A cysteine, set in a loop between an arginine and a proline, marks one edge of the binding site on this target, a TusA family sulfurtransferase from Aeromonadales. Beside it runs a helix rich in leucine and lysine, and a neighbouring helix offers a more polar face.

Target sequence: METLDARGWRCPMPLLKVKLWLKSAAAGQQLRLTIDDAGSRQDIPNYLANTAQPFQVVEDHDTHLILVLAKSPKE

Starting minibinder, 92 residues: SNLAKKLAKMIFEVILEVLVFQSVSLVKRMGIKATPKVQEALFKKYKREIEENRESIKKLFREAGVEDSEVQDRLVDAIAKELRKRIFKKFQ

This is the structural model for those sequences.
Amino acid sequence: METLDARGWRCPMPLLKVKLWLKSAAAGQQLRLTIDDAGSRQDIPNYLANTAQPFQVVEDHDTHLILVLAKSPKE
Amino acid sequence: SNLAKKLAKMIFEVILEVLVFQSVSLVKRMGIKATPKVQEALFKKYKREIEENRESIKKLFREAGVEDSEVQDRLVDAIAKELRKRIFKKFQ
């Protein structure tokens, strides 16, 4: 499973990377993403939900958020 | 190349989409009306964030095949110019 530690990254870079990853990922591929930017912690889950991309919150700490998101299967 | 142009156009549009999405999200979180003054403040905020991330954004264009640094800089500047239009249209 591909991982991206984006702690220390500021808006707009975390969501930008997520969108670019979704455009290039094959169906069923997963990304484990770590973020600590307050805006990104709110915006990324909202974006994924609004675009019907599957994701799970793995950790929701005071200092960081860890998500596992998946590219939706084609079929 | 043709591929580099397609990838660069995609990156350009994705950056603008992200910044507009985050502008809307910020307005919602603050619970404020997006008056023209607020729209201008949003533009200035996100223009500053484009500049703070200039080298990271240029790296995306370079990886897409845009190898000339001055072309990369012009693309970043063009994103900032287009951003104002996109924000004001979004909140119209």

Nothing here comes from an assay: the structures and all effects on binding are a model's predictions.

Helix 1 of the binder lays V14, I15 and V18 around target L16 and reaches target D43 with F21, S25 and R29. Helix 2 runs from target R10 past M13 to L20. Each step edits the reference, meaning the best binder so far, and is compared with it.

## Step 1: V18->M

V18->M, in helix 1, makes the design far less likely to bind, by the model. The valine nestles among target L15, L16 and K19, whereas the methionine variant cannot be placed reliably on the target. A longer side chain may not fit here, but there are no trustworthy new contacts to show it.

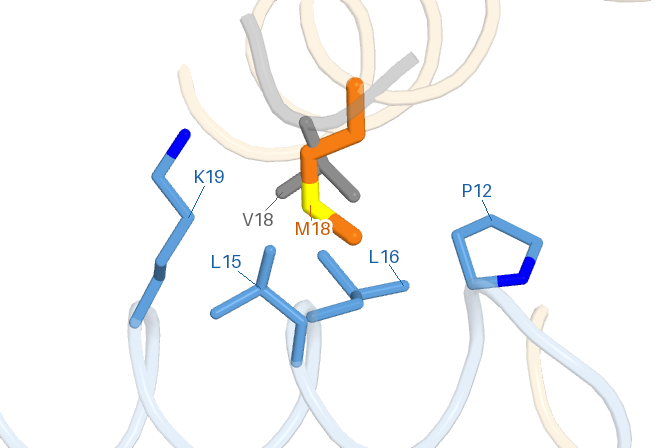
V18->M near target P12, L15, L16 and K19, with the old side chain gray, the new one orange and target residues blue. The close-ups each come from a single predicted structure, whose polar contacts are dashed; the discussion ignores those that don't recur across predictions.

## Step 2: I15->W

With I15->W, a turn earlier in the helix, the design underperforms in silico. Isoleucine touches target L16, and tryptophan extends to P12 and M13 as well. However, binder L60 leaves target L16 and L20, and binder Q22 leaves target C11. The bulky ring plausibly gains its contacts by holding other side chains away.

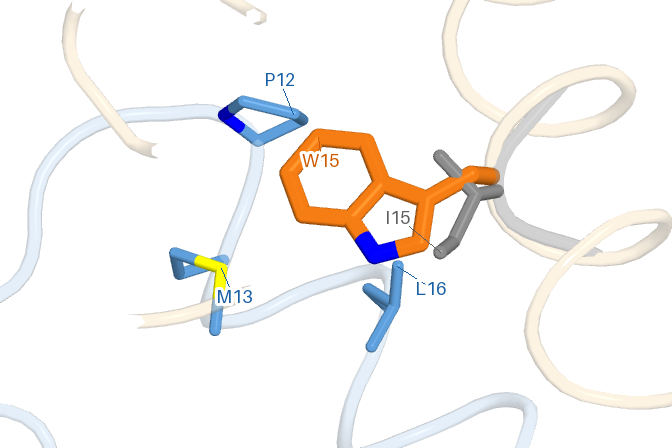
I15->W beside target P12, M13 and L16.

## Step 3: V18->I

V18->I underperforms by a wide margin in silico. Isoleucine adds just a methylene group to the valine that sits among target L15, L16 and K19, yet again no dependable binding arrangement emerges. Taken with step 1, this suggests very little spare room.

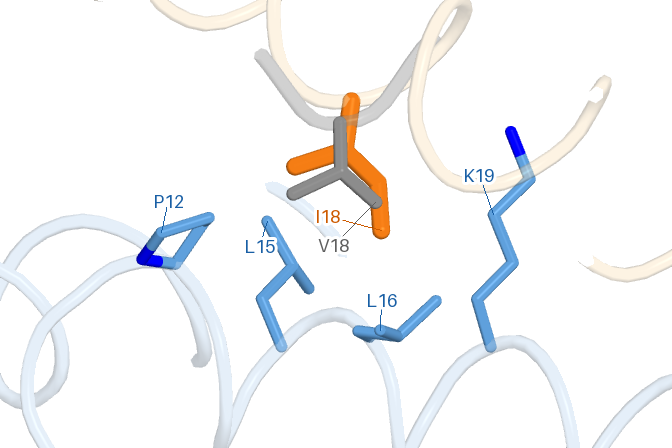
V18->I with target P12, L15, L16 and K19.

## Step 4: E52->D

E52->D, in helix 2, leaves the design about as likely to bind, by the model. Glutamate forms a salt bridge with target R10, while the shorter aspartate makes no lasting contact. Binder Q22 also loses target C11. The bridge seems to contribute little, as is common for charges exposed to water.

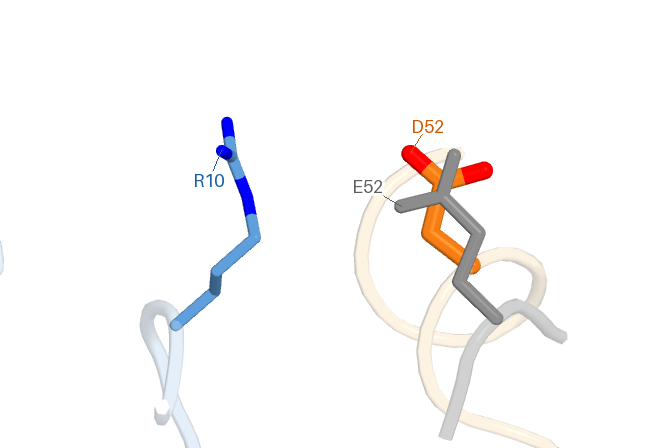
E52->D and target R10.

## Step 5: E52->Q

E52->Q performs on a par with the reference in silico. Neutral glutamine gives up the salt bridge and only grazes target R10. Binder N53 gains a hydrogen bond to the backbone of target C11, while binder Q22 loses touch with that cysteine. The charge appears dispensable, and the starting design remains the reference.

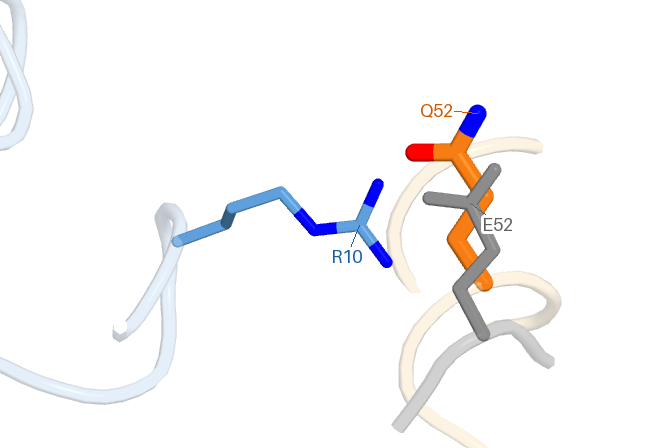
E52->Q and target R10.

## Step 6: V14->A

V14->A, in helix 1, outperforms the reference in silico. Valine contacts target L16, K19, L20 and K23, of which alanine keeps only K19. Elsewhere, binder F21 gains target N46, binder Q22 shifts from target C11 to L15, and binder N53 hydrogen-bonds to the backbone of target C11.

Alanine suits a helix better than beta-branched valine and may let the surfaces settle differently. A residue can thus touch less while the design improves. A14 is carried forward.

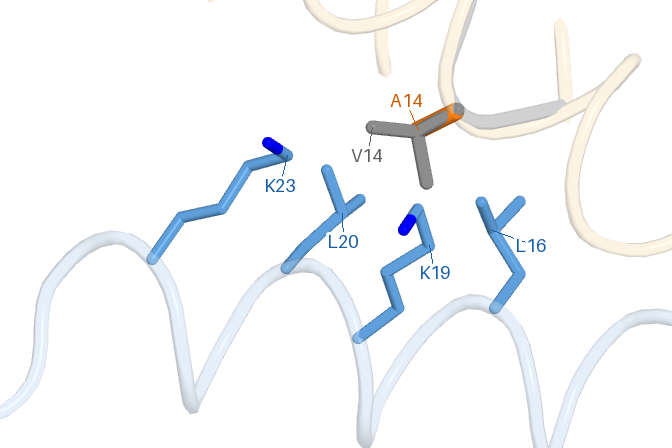
V14->A facing target L16, K19, L20 and K23.

## Step 7: E52->P

After E52->P, the modelled likelihood of binding is essentially unchanged. Proline rests against target R10 in place of the salt bridge. Binder V18 takes over target P12 from binder Q22, which replaces binder S25 in hydrogen-bonding to target D43, and binder Y46 meets target C11. These exchanges may offset one another. The edit is not kept.

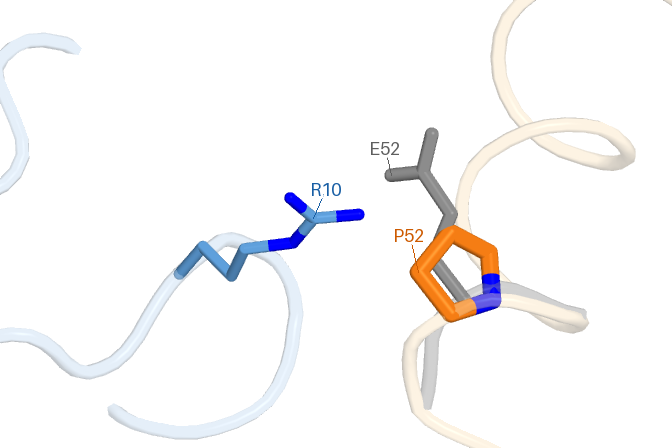
E52->P next to target R10.

## Step 8: S25->N and R29->K

Together, S25->N and R29->K in helix 1 underperform in silico. Asparagine preserves serine's hydrogen bond to target D43. Lysine stays against target Q42 and hydrogen-bonds to it, but lacks arginine's salt bridge to D43. Binder Q22 gains a hydrogen bond to that aspartate, binder F21 loses contact with it, and binder E49 leaves target C11. The missing bridge is a plausible cause, though neither edit is tested alone.

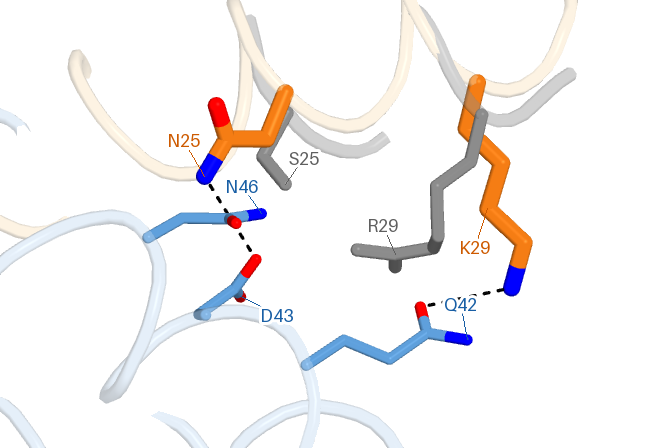
S25->N and R29->K with target Q42, D43 and N46.

## Step 9: I15->T

I15->T yields a design that is more likely to bind, by the model. Threonine touches target L16 just as isoleucine does. Meanwhile binder M10, I11 and A14 all come into contact with target L20, and binder Q22 loses target L15. A smaller side chain may let this end of helix 1 lie closer, which would also fit the tryptophan result. T15 joins A14 in the reference.

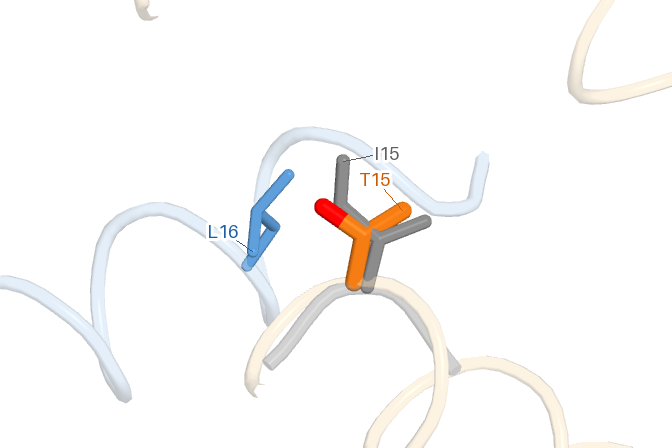
I15->T beside target L16.

## Step 10: T15->I and Q22->R

The helix 1 pair T15->I and Q22->R underperforms in silico. Position 15 still touches target L16. Where glutamine lies against target C11 and P12, arginine contacts C11 and L15 and forms a salt bridge with D43. Binder R29 loses its own bridge to that aspartate, and binder F21 its contact. Binder S25 gains a hydrogen bond to target N46, while binder I11 leaves target L20.

The arginines may compete for one partner. Yet undoing step 9 could explain the decline by itself, so Q22->R cannot be judged separately.

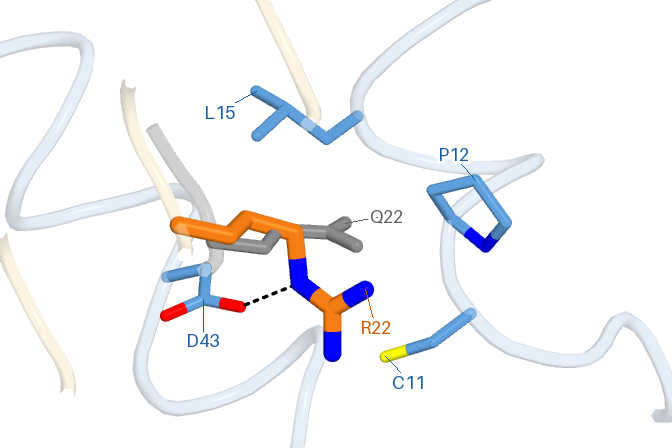
Q22->R among target C11, P12, L15 and D43.

## Step 11: F21->V and S25->A

Combining F21->V and S25->A in helix 1 leaves the design much less likely to bind, by the model. The phenylalanine ring spans target L15, D43, N46 and Y47, while valine merely brushes L15 and Y47. Position 25 has only a marginal contact with target D43, both before and after. Loss of the ring is therefore the likelier explanation, although the paired edits cannot prove it.

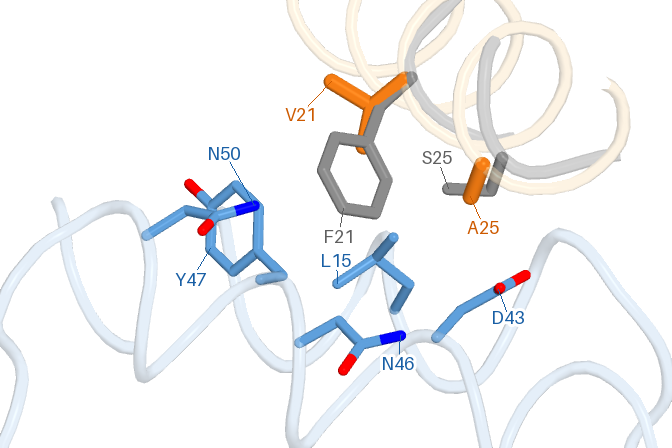
F21->V and S25->A with target L15, D43, N46, Y47 and N50.

## Step 12: K6->R

K6->R, early in helix 1, roughly matches the reference in silico. Neither side chain holds a contact with the target, and the positive charge is conserved. Binder E49 loses target C11 at no evident cost. The reference keeps its lysine.

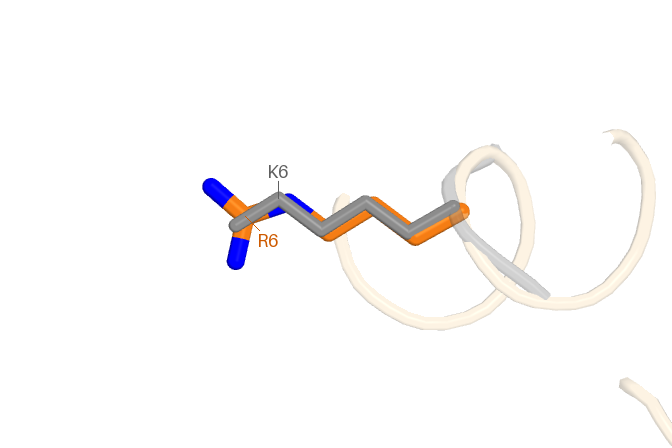
K6->R, with no target residue near enough to draw.

## Step 13: T15->V and S56->L

With T15->V in helix 1 and S56->L in helix 2, binding is less likely, by the model. Each position keeps its partner, target L16 and M13 respectively. However, binder M10 and I11 lose target L20, and binder R29 loses target Q42. More hydrophobic side chains do not automatically help, even opposite hydrophobic partners. Which edit is responsible remains open.

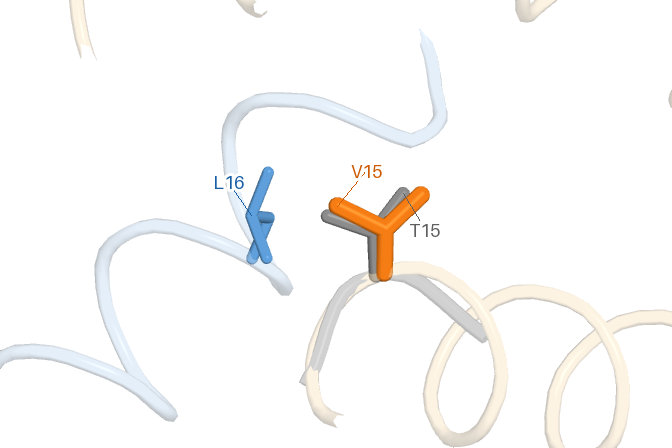
T15->V beside target L16.

## Step 14: A14->Y

A14->Y comes out about level with the reference in silico. Tyrosine, like alanine, contacts target K19 and L20. Binder V18 replaces Q22 against target P12, and binder E52 gains a bridge to target R10, while packing is lost between binder I11 and target L20 and between binder E17 and target K19.

Since a large ring is tolerated, valine's drawback here may be its branching near the backbone rather than its volume. The reference retains A14.

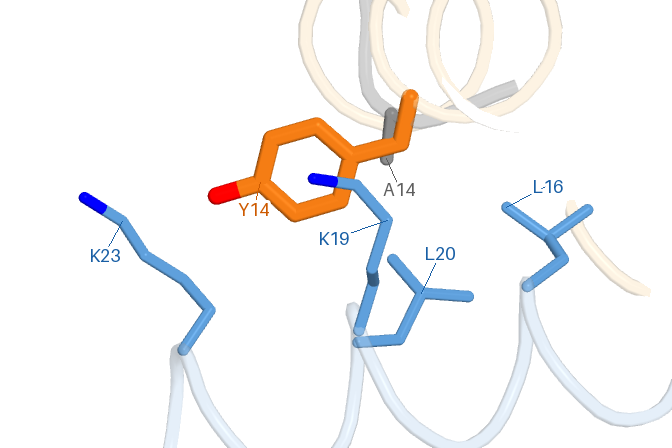
A14->Y facing target L16, K19, L20 and K23.

## Step 15: V18->M

V18->M, now made alongside A14 and T15, underperforms heavily in silico. This time the contacts can be read: methionine keeps target L15 and K19 but trades L16 for Y47. Binder Q22 gains target L15 and a hydrogen bond to D43, and binder E52 bridges to target R10. These additions apparently cannot replace the compact fit of valine.

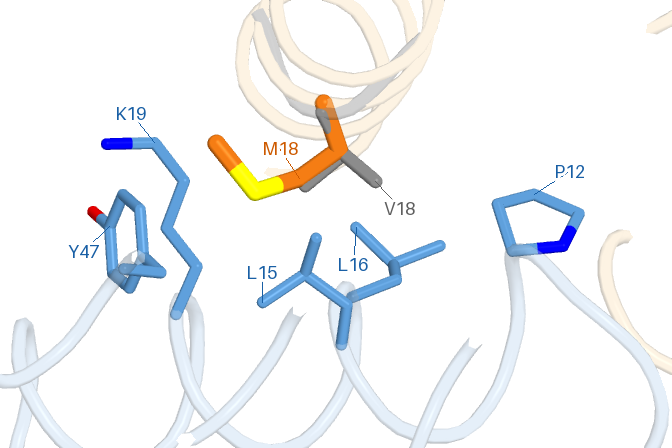
V18->M with target P12, L15, L16, K19 and Y47.

## Step 16: A14->S and Y46->R

A14->S in helix 1 and Y46->R in helix 2 together outperform the reference in silico. Serine keeps target K19 and gives up L20, while position 46 has no persistent target contact as either residue. Binder V18 gains target P12, and binder Q22 moves from that proline to target L15 and hydrogen-bonds to D43. The edited residues' own contacts do not explain the gain, and neither can be credited alone. Both edits are kept.

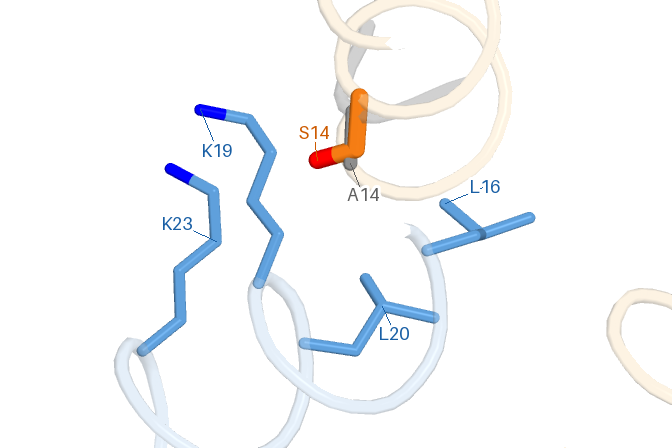
A14->S facing target L16, K19, L20 and K23.

## What the target wants

The step 16 design is the best of the series. It carries V14->S, I15->T and Y46->R and is far more likely to bind than the start, by the model.

Final sequence: SNLAKKLAKMIFESTLEVLVFQSVSLVKRMGIKATPKVQEALFKKRKREIEENRESIKKLFREAGVEDSEVQDRLVDAIAKELRKRIFKKFQ

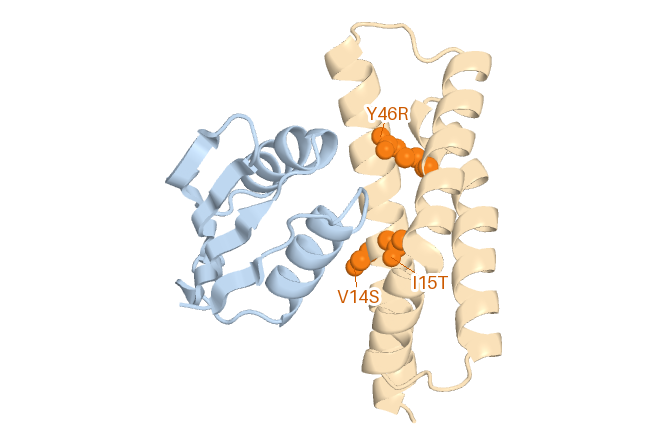
The final complex, with the target pale blue, the binder pale orange and side chains that differ from the start as orange spheres.

The predictions favor an interface built around binder positions 18 and 21. Position 18 calls for a compact valine against target P12, L15, L16 and K19. Position 21 appears to need an aromatic ring reaching across target L15, D43, N46 and Y47, though that evidence comes from a paired edit.

Around this core, they favor threonine at binder position 15, against target L16. At position 14, by target K19, they favor alanine over valine, tolerate tyrosine, and do best with serine accompanied by binder R46. On the polar side, the best design meets target D43 with a salt bridge from binder R29 and a hydrogen bond from binder Q22. Helix 2 covers target C11, M13, L16 and L20, while its salt bridge to target R10 is optional.

The predictions argue most strongly against lengthening binder V18, even to isoleucine, and against shrinking F21 and S25 together. They also disfavor large hydrophobic side chains at position 15, and the paired edits that cost binder R29 its bridge to target D43 or draw helix 1 away from target L20.